The starting design is a nanobody of 121 residues, modelled against a Pseudomonas integrating conjugative element protein, or possibly one domain of it.

Target sequence: MPVRTARMTPGTVQGRIINAPGLQPLFLVGDDETSRRWLQERGAVLKQMQAVGLVVNVATPERLAVVRSWLPDALVSPASGDELSQRLGLNHYPVLITPTAIEQ

Starting nanobody: QVQLVESGGGLVQAGGSLRLSCAASGFTFNPLFMHWYRQAPGKEREWVAAIAVSDGYTHYADSVKGRFTISRDNAKNTVYLQMNSLKPEDTAVYYCNVFGDSSTRLLSNYWGQGTQVTVSA

Folding the sequences together gives this model.
Amino acid sequence: MPVRTARMTPGTVQGRIINAPGLQPLFLVGDDETSRRWLQERGAVLKQMQAVGLVVNVATPERLAVVRSWLPDALVSPASGDELSQRLGLNHYPVLITPTAIEQ
Amino acid sequence: QVQLVESGGGLVQAGGSLRLSCAASGFTFNPLFMHWYRQAPGKEREWVAAIAVSDGYTHYADSVKGRFTISRDNAKNTVYLQMNSLKPEDTAVYYCNVFGDSSTRLLSNYWGQGTQVTVSA
């Protein structure tokens, strides 16, 4: 850390269908208020599907610990989301990526 | 070409210990997450433990908390599962899984072939 994702900011994500069989469900979040609300709203679904998360904008270990406190039953790691942003056309988080969909 | 090789499985009496290893070879990337899963006969594969490679943060299934410890040796590209106080219900094939390539493909997902753990009463 710090981890930065220059291509992504908090915002709205349009849902879409994809075809990625065998993909581990993956969510992208930051340490912002929109990400916090999303994690608290979606937490049961994320836990049920055993999704892992990337914290794509986080400056310090203390802020990472704050993000972890919002959904303690899920595993997250700080990582840049720029590669995924380029590959998938993603400009905003929070977002969930599953084998069949990209959705907020 | 990435390959994961599990080892350390075997037959052990209840209350005993085993240490599983998962050695990565052919790696040119640094995975984000390493996991252990297990599958007992006739059951769905279940998650056991995970480690976030960047900072060593660990997480465990409730059924193994306090008995199992996941750890990693960065120098050897190897993850371990120390299994203590083993019970017959821990009998399963144990699988290593790695997810994420922080350098090239964040969606990459690799599985080992599994190692059998059998715990006798």
């Amino acid at each position: 850390m710090p981890v930065r994702t220059a291509r992504m900011t908090p915002g709205t994500v349009q849902g879409r269908i994809i075809n990625a069989p065998g993909l581990q469900p993956l969510f992208l979040v930051g340490d912002d208020e929109t990400s916090r609300r999303w994690l608290q709203e979606r937490g049961a679904v994320l836990k049920q599907m055993q999704a892992v998360g990337l914290v794509v904008n986080v400056a310090t270990p203390e802020r990472l610990a704050v993000v972890r406190s919002w959904l303690p039953d899920a595993l997250v790691s700080p990582a840049s989301g720029d590669e995924l942003s380029q590959r998938l056309g993603l400009n905003h988080y929070p977002v969930l990526i599953t084998p069949t969909a990209i959705e907020q | 070409q990435v390959q994961l090789v599990e080892s350390g499985g075997g037959l052990v009496q209840a209350g005993g210990s085993l240490r599983l290893s998962c050695a990565a070879s052919g790696f040119t990337f640094n995975p984000l997450f390493m996991h252990w899963y297990r599958q007992a006969p006739g059951k769905e594969r279940e998650w056991v433990a995970a480690i976030a490679v960047s900072d060593g943060y660990t997480h465990y299934a409730d059924s193994v908390k306090g008995r199992f410890t996941i750890s990693r040796d960065n120098a050897k590209n190897t993850v371990y599962l120390q299994m203590n106080s083993l019970k017959p219900e821990d009998t399963a094939v144990y699988y290593c899984n790695v997810f994420g390539d922080s350098s090239t493909r964040l969606l990459s997902n690799y599985w080992g072939q599994g190692t059998q753990v059998t715990v006798s009463a």

Numbering runs sequentially along each chain, without an antibody scheme. In CDR1, Phe33 lies against the target's Val52, Leu75, Val76 and Ser77. In CDR2, Asp55 forms a salt bridge with the target's Arg68. In CDR3, Leu106 and Leu107 rest on a target helix at Leu84.

Nothing here is measured: all structures and effects on binding are computed. Each step mutates the template, meaning the best binder so far.

## Step 1: Positions 57 and 105

Tyr57→Lys replaces a CDR2 ring lying against the target's Arg68, and Arg105→Lys changes a CDR3 residue that grazes target Arg87. The variant's engagement with the target likely fades, so the template stays.

Lys57 still reaches Arg68, while Lys105 finds no steady partner. Losing the ring may matter, but the two effects cannot be separated.

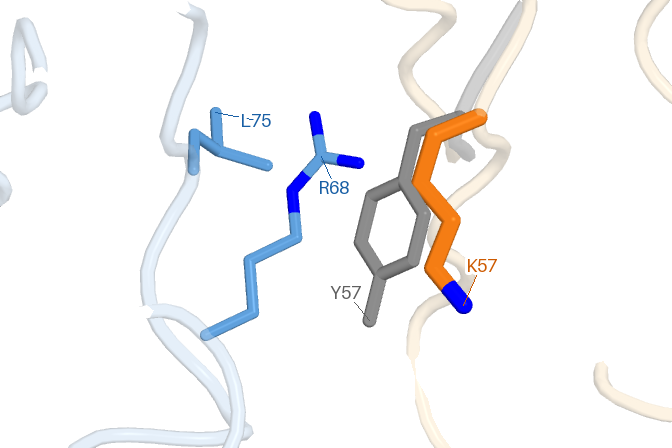
Tyr57→Lys beside target Arg68 and Leu75, with the old side chain gray, the new one orange and target residues blue. Only one of the repeated predictions is pictured each time, with dashes for its possible hydrogen bonds; the description keeps to bonds found in a majority of the models.

## Step 2: Positions 33 and 107

Phe33→Asp alters the ring on target Val52 and Leu75 through Ser77, while Leu107→Thr shortens a side chain touching target Leu23 and Leu84. Carrying both, the nanobody is probably a much weaker binder than the template, and the pair is dropped.

No reliable pose emerges. Both mutations put polar groups against largely nonpolar surfaces, which plausibly costs packing.

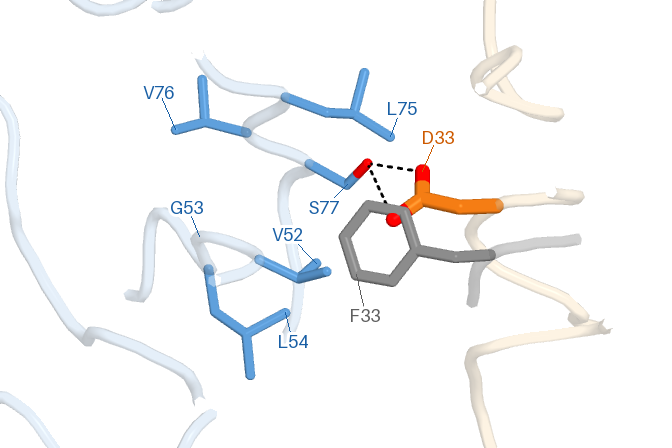
Phe33→Asp among target Val52, Leu75, Val76 and Ser77.

## Step 3: Positions 52 and 57

Ala52→Gln enlarges a CDR2 residue that just brushes target Arg68, Leu75 and Val76, and Tyr57→Ser removes the ring on Arg68. Relative to the template, they are predicted to make a far poorer binder, and neither is kept.

The variant cannot be placed with confidence. Glutamine may crowd a tight spot, or serine may leave Arg68 uncovered.

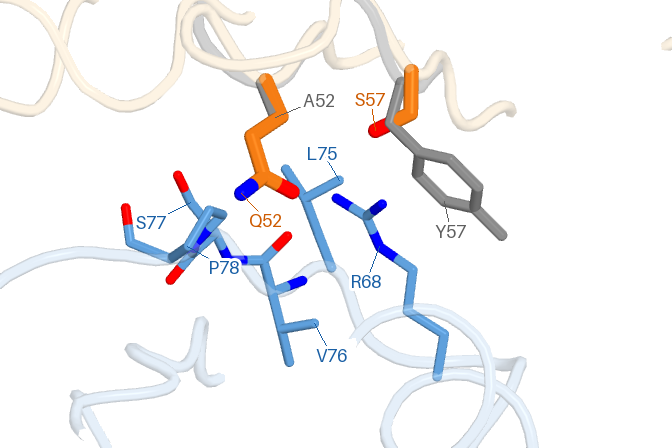
Ala52→Gln and Tyr57→Ser, laid onto the template's pose near target Arg68, Leu75 and Val76.

## Step 4: Positions 57 and 107

Here Tyr57→Arg, at the contact with target Arg68, is examined with Leu107→Phe, at target Leu23 and Leu84. Predicted binding is greatly diminished, and the template stands.

With no dependable pose, the cause is uncertain. Phenylalanine may fit poorly in leucine's space, and the new charge may contribute.

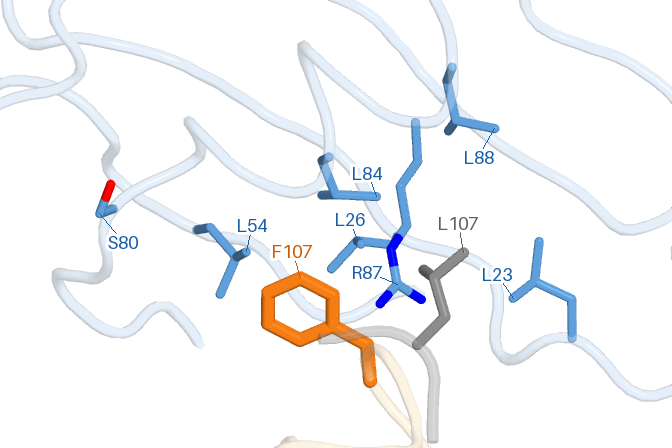
Leu107→Phe near target Leu23, Leu26 and Leu84.

## Step 5: Positions 32 and 101

Leu32→Phe enlarges a CDR1 contact with target Ala79, and Asp101→Ile replaces a CDR3 residue with no steady partner. The effect on binding is a probable improvement, and this becomes the template.

Phe32 reaches target Leu54 as well as Ala79, and Ile101 settles against the target helix at Glu83 and Leu84. The binder's Ala52, Ser54 and Leu106 add contacts with target Ser77, Pro78 and Arg87, respectively. More nonpolar packing and the removal of an acid near Glu83 could both help.

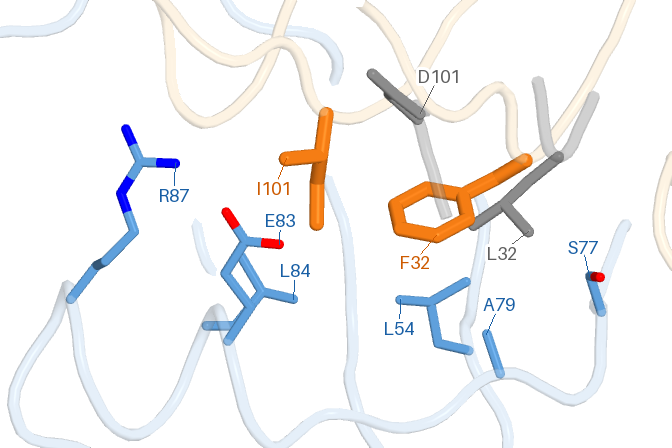
Leu32→Phe and Asp101→Ile with target Leu54, Ala79, Glu83 and Leu84.

## Step 6: Positions 32 and 99

Phe32→Leu removes the ring on target Leu54 and Ala79, and Phe99→Leu removes a CDR3 ring on target Gln24, Leu26 and Val52. The variant is predicted to bind about as well as the template, which is retained.

Leu32 keeps only Leu54, Leu99 keeps only Val52, and the binder's Ser54 loses its hydrogen bonds. New contacts may compensate: the backbone of binder Arg105 bonds to target Arg87, and Leu106 reaches target Leu23.

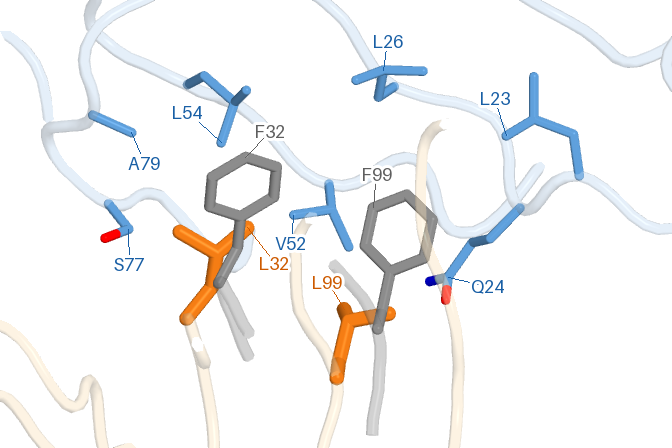
Phe99→Leu and Phe32→Leu with target Gln24, Leu26, Val52, Leu54 and Ala79.

## Step 7: Positions 54 and 109

Ser54→Ala removes a CDR2 hydroxyl from a residue hydrogen-bonded to target Ser77 and the Pro78 backbone. Asn109→Gln lengthens a CDR3 residue skimming target Gly22, Leu23 and Gln24. Engagement with the target likely intensifies, and both are carried forward.

Ala54 simply rests on Pro78, Gln109 remains peripheral, and binder residues 99 and 101 lose some packing. The contacts do not explain the gain, though the serine's bonds appear dispensable.

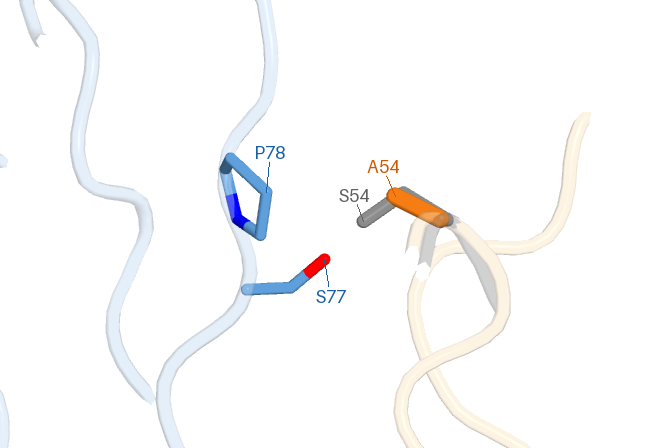
Ser54→Ala beside target Ser77 and Pro78.

## Step 8: Positions 32 and 57

Phe32→Leu, at target Leu54 and Ala79, is paired with Tyr57→Arg, at target Arg68. Carrying these, the nanobody is probably a far weaker binder, so the template is unchanged.

Leu32 lets go of Ala79. Arg57 touches Arg68 and target Leu75, bringing positive charges together, while the binder's Ala50, Ala52 and Asp55 lose packing. This wider loosening may matter more than the charge alone.

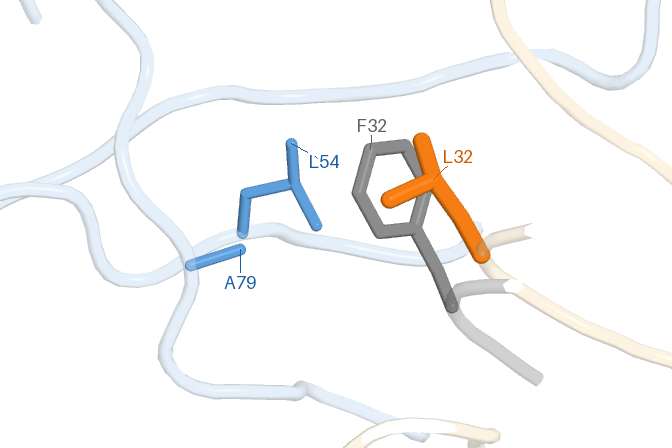
Phe32→Leu beside target Leu54 and Ala79.

## Step 9: Positions 99 and 107

Phe99→Trp enlarges the ring on target Gln24 and Val52, and Leu107→Gly deletes the side chain on target Leu23, Leu26 and Leu84. Relative to the template, they make a poorer binder in the prediction and are set aside.

Trp99 trades Gln24 for Leu26, while Gly107 scarcely reaches Leu23. Vacating this leucine-rich patch is a likely cost, and CDR2 also loses contacts.

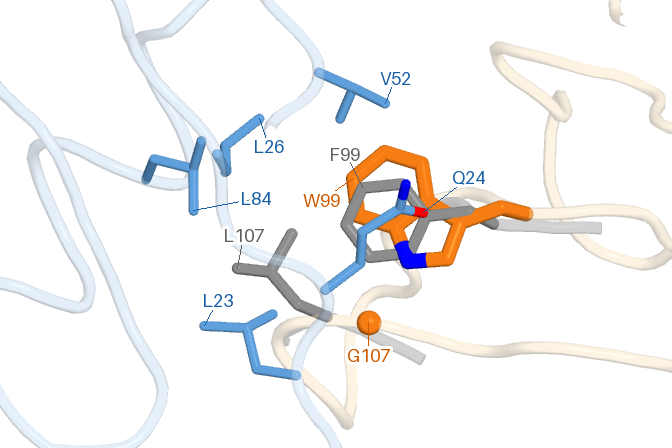
Phe99→Trp and Leu107→Gly with target Leu23, Gln24, Leu26, Val52 and Leu84.

## Step 10: Positions 32 and 50

Here Phe32→Val shrinks the residue on target Leu54 and Ala79, and Ala50→Leu enlarges a CDR2 residue on target Leu75. Modelled binding is sharply diminished, and both are discarded.

No trustworthy pose results. Valine may fall short of its partners, while leucine may need more room than position 50 offers.

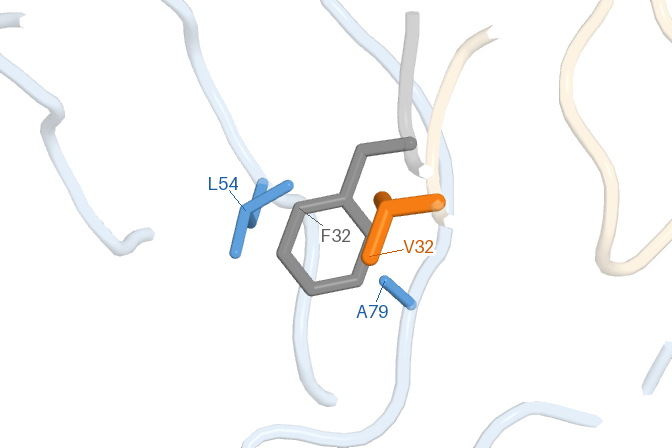
Phe32→Val near target Leu54 and Ala79.

## Step 11: Positions 55 and 106

Asp55→Tyr replaces the salt-bridge partner of target Arg68, and Leu106→Trp enlarges the residue on target Leu84, Arg87 and Leu88. The probable effect on binding is a large impairment, so the template holds.

Tyr55 touches target Met1, Leu64 and Pro78, but the salt bridge is gone, and Trp106 misses Leu84. The new packing apparently cannot repay these losses.

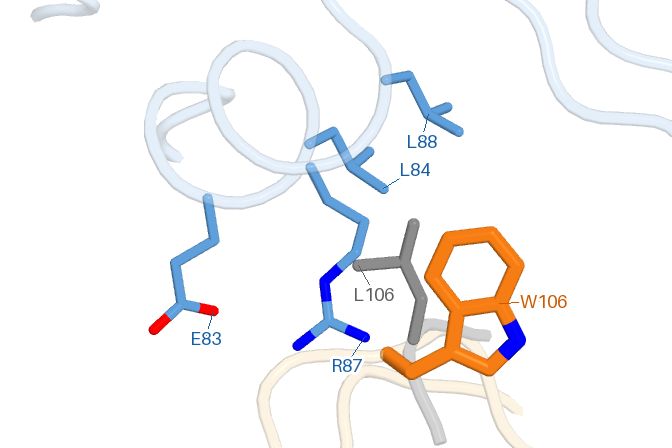
Leu106→Trp by target Leu84, Arg87 and Leu88.

## Step 12: Positions 50 and 55

Ala50→Thr adds bulk against target Leu75, and Asp55→Met removes the charge paired with target Arg68. This variant is expected to be a much weaker binder than the template and is not adopted.

The pose shifts. Thr50 still touches Leu75 and Met55 meets target Met1 and Pro78, but binder Leu106 leaves target Leu84. The missing salt bridge, shared with step 11, is a likely cause.

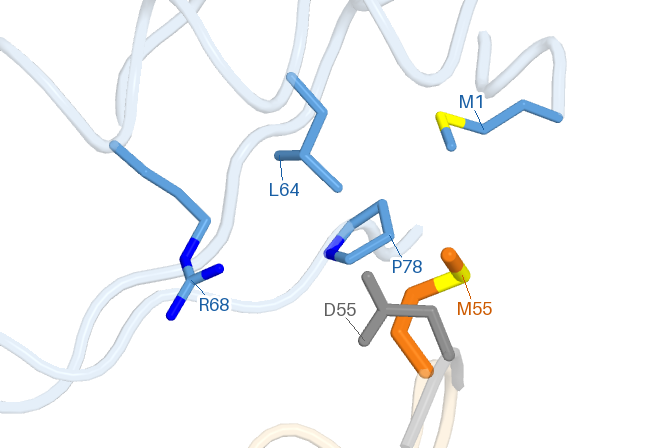
Asp55→Met with target Met1, Leu64, Arg68 and Pro78.

## Step 13: Positions 102 and 107

Ser102→Asp changes a CDR3 residue lightly touching target Glu83 and Arg87. Leu107→Ile reshapes the side chain on target Leu23, Leu26 and Leu84. Engagement likely fades, and the template remains.

Asp102 bonds to Arg87 through its backbone, without forming a salt bridge, and Ile107 loses Leu84. Leucine's particular shape may be what spans this patch.

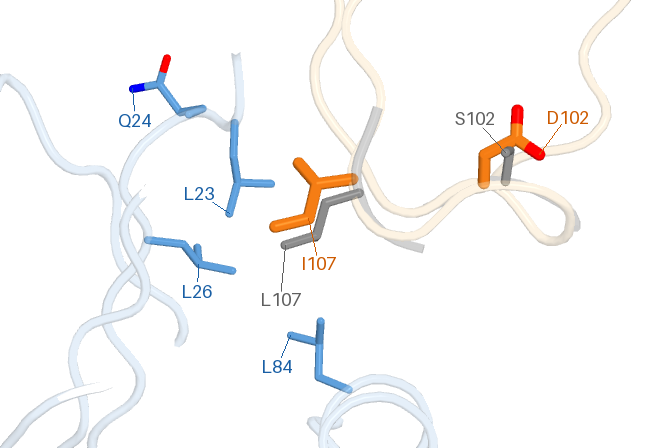
Leu107→Ile and Ser102→Asp, with target Leu23, Leu26 and Leu84.

## Step 14: Positions 33 and 50

Phe33→Leu removes the ring on target Val52 and Leu75 through Ser77, while Ala50→Phe introduces one at Leu75. Carrying both, the nanobody is probably a far weaker binder, and neither is retained.

Its placement is unresolved. A ring at position 50 apparently cannot stand in for the one at 33, and may itself crowd Leu75.

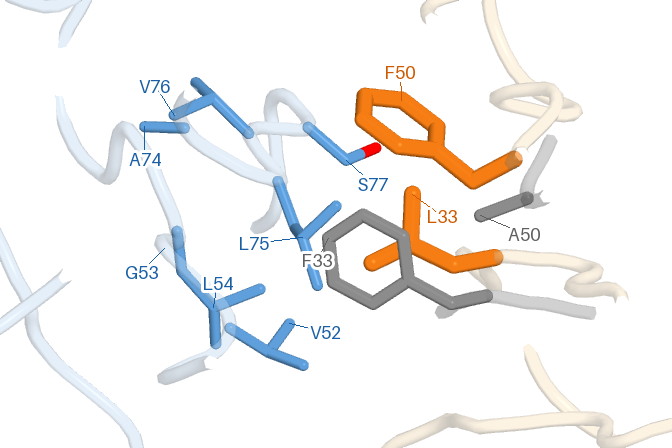
Phe33→Leu and Ala50→Phe near target Val52, Leu75, Val76 and Ser77.

## Step 15: Positions 33 and 57

Phe33→Tyr adds a hydroxyl to the ring on target Val52 and Leu75 through Ser77, and Tyr57→Arg changes the contact with target Arg68. They are predicted to make a much poorer binder than the template, which stays.

No convincing pose appears. The hydroxyl may not fit this snug site, though Arg57 could share responsibility.

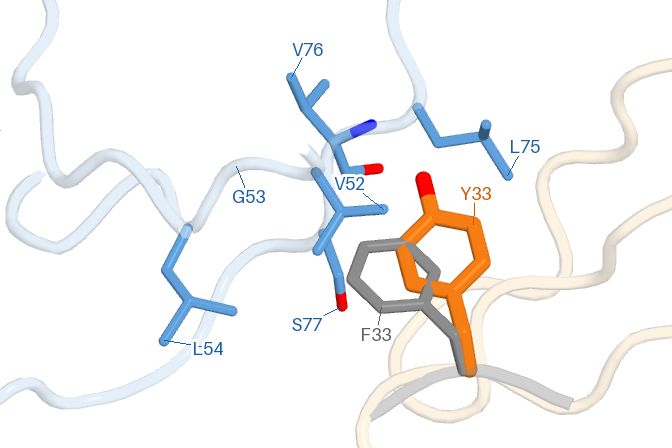
Phe33→Tyr, laid onto the template's pose among target Val52, Leu75, Val76 and Ser77.

## Step 16: Positions 57, 59, 101 and 105

Here Tyr57→Arg, at target Arg68, joins His59→Trp, which replaces a CDR2 residue hydrogen-bonded to the backbone of target Pro72 and Asp73. In CDR3, Ile101→Leu alters a contact with target Leu84, and Arg105→Asn changes the residue grazing target Arg87. Predicted binding is enhanced, and all four enter the template.

Trp59 bonds to the backbone of target Ala74 and covers target Leu75 and Val76. Leu101 touches target Glu83 as well as Leu84, while Asn105 stays marginal. Arg57 packs against Arg68 despite their like charges, so it is tolerable in this setting. The added packing may outweigh any repulsion, but no single mutation can be credited.

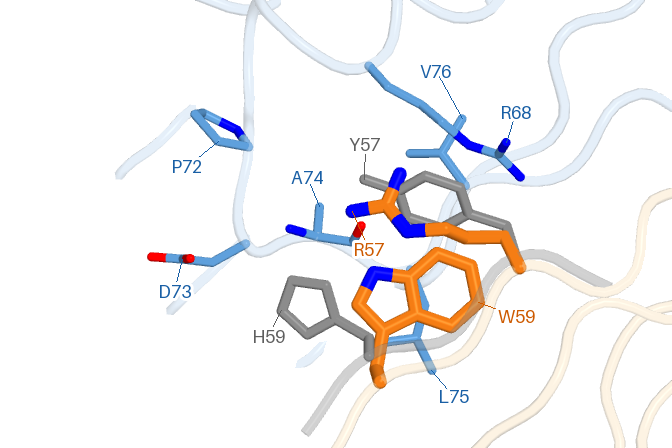
His59→Trp and Tyr57→Arg with target Arg68, Ala74, Leu75 and Val76.

## Step 17: Positions 32 and 59

Phe32→Tyr adds a hydroxyl at target Leu54 and Ala79, and Trp59→Arg replaces the ring on target Leu75 and Val76. The effect on binding is a probable impairment, and the template is kept.

Tyr32 preserves both contacts. Arg59 bonds to the target backbone from Pro72 to Ala74 but gives up Val76, and packing elsewhere rearranges. Hydrogen bonds on this loop may be worth less than tryptophan's broad nonpolar face.

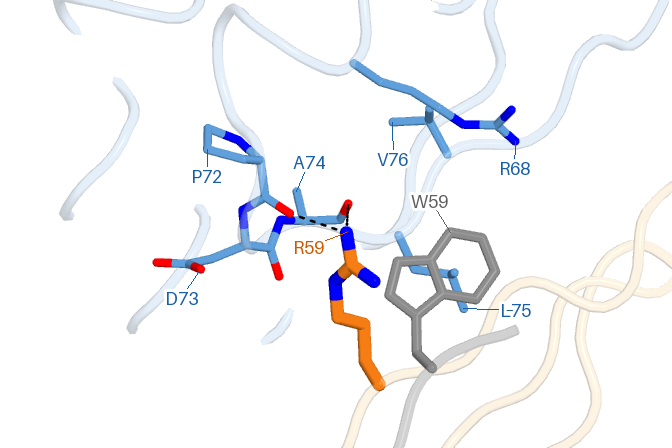
Trp59→Arg along target Pro72 to Val76.

## What the target wants

The best design comes from step 16. It has a confidently modelled interface and is predicted to bind far better than the start, carrying Phe32, Ala54, Arg57, Trp59, Leu101, Asn105 and Gln109.

Final nanobody: QVQLVESGGGLVQAGGSLRLSCAASGFTFNPFFMHWYRQAPGKEREWVAAIAVADGRTWYADSVKGRFTISRDNAKNTVYLQMNSLKPEDTAVYYCNVFGLSSTNLLSQYWGQGTQVTVSA

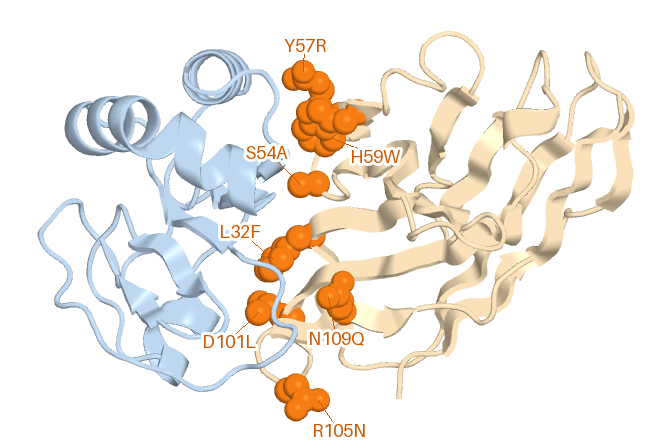
The final complex, with the target pale blue, the binder pale orange and side chains that differ from the start as orange spheres.

Since mutations always come in groups, preferences at single positions are inferences. The predictions favor aromatic cover of the target's strands and adjoining loops: binder Phe33 on Val52 and Leu75 through Ser77, Trp59 on Leu75 and Val76, and Phe32 on Leu54 and Ala79. Phe99 covers target Gln24, Leu26 and Val52, although leucine appears tolerable there.

In CDR3, they favor leucines at 101, 106 and 107, gathered around target Leu84, with Leu107 extending to Leu23 and Leu26. In CDR2, they favor small residues at 50, 52 and 54, and Asp55 paired with target Arg68. Position 57 accepts tyrosine, while arginine fares well only alongside the other mutations of step 16.

The predictions argue against replacing Phe33 or Leu107, even with close relatives, against adding bulk at 50 or 52, and against trading the Asp55 salt bridge for nonpolar contact.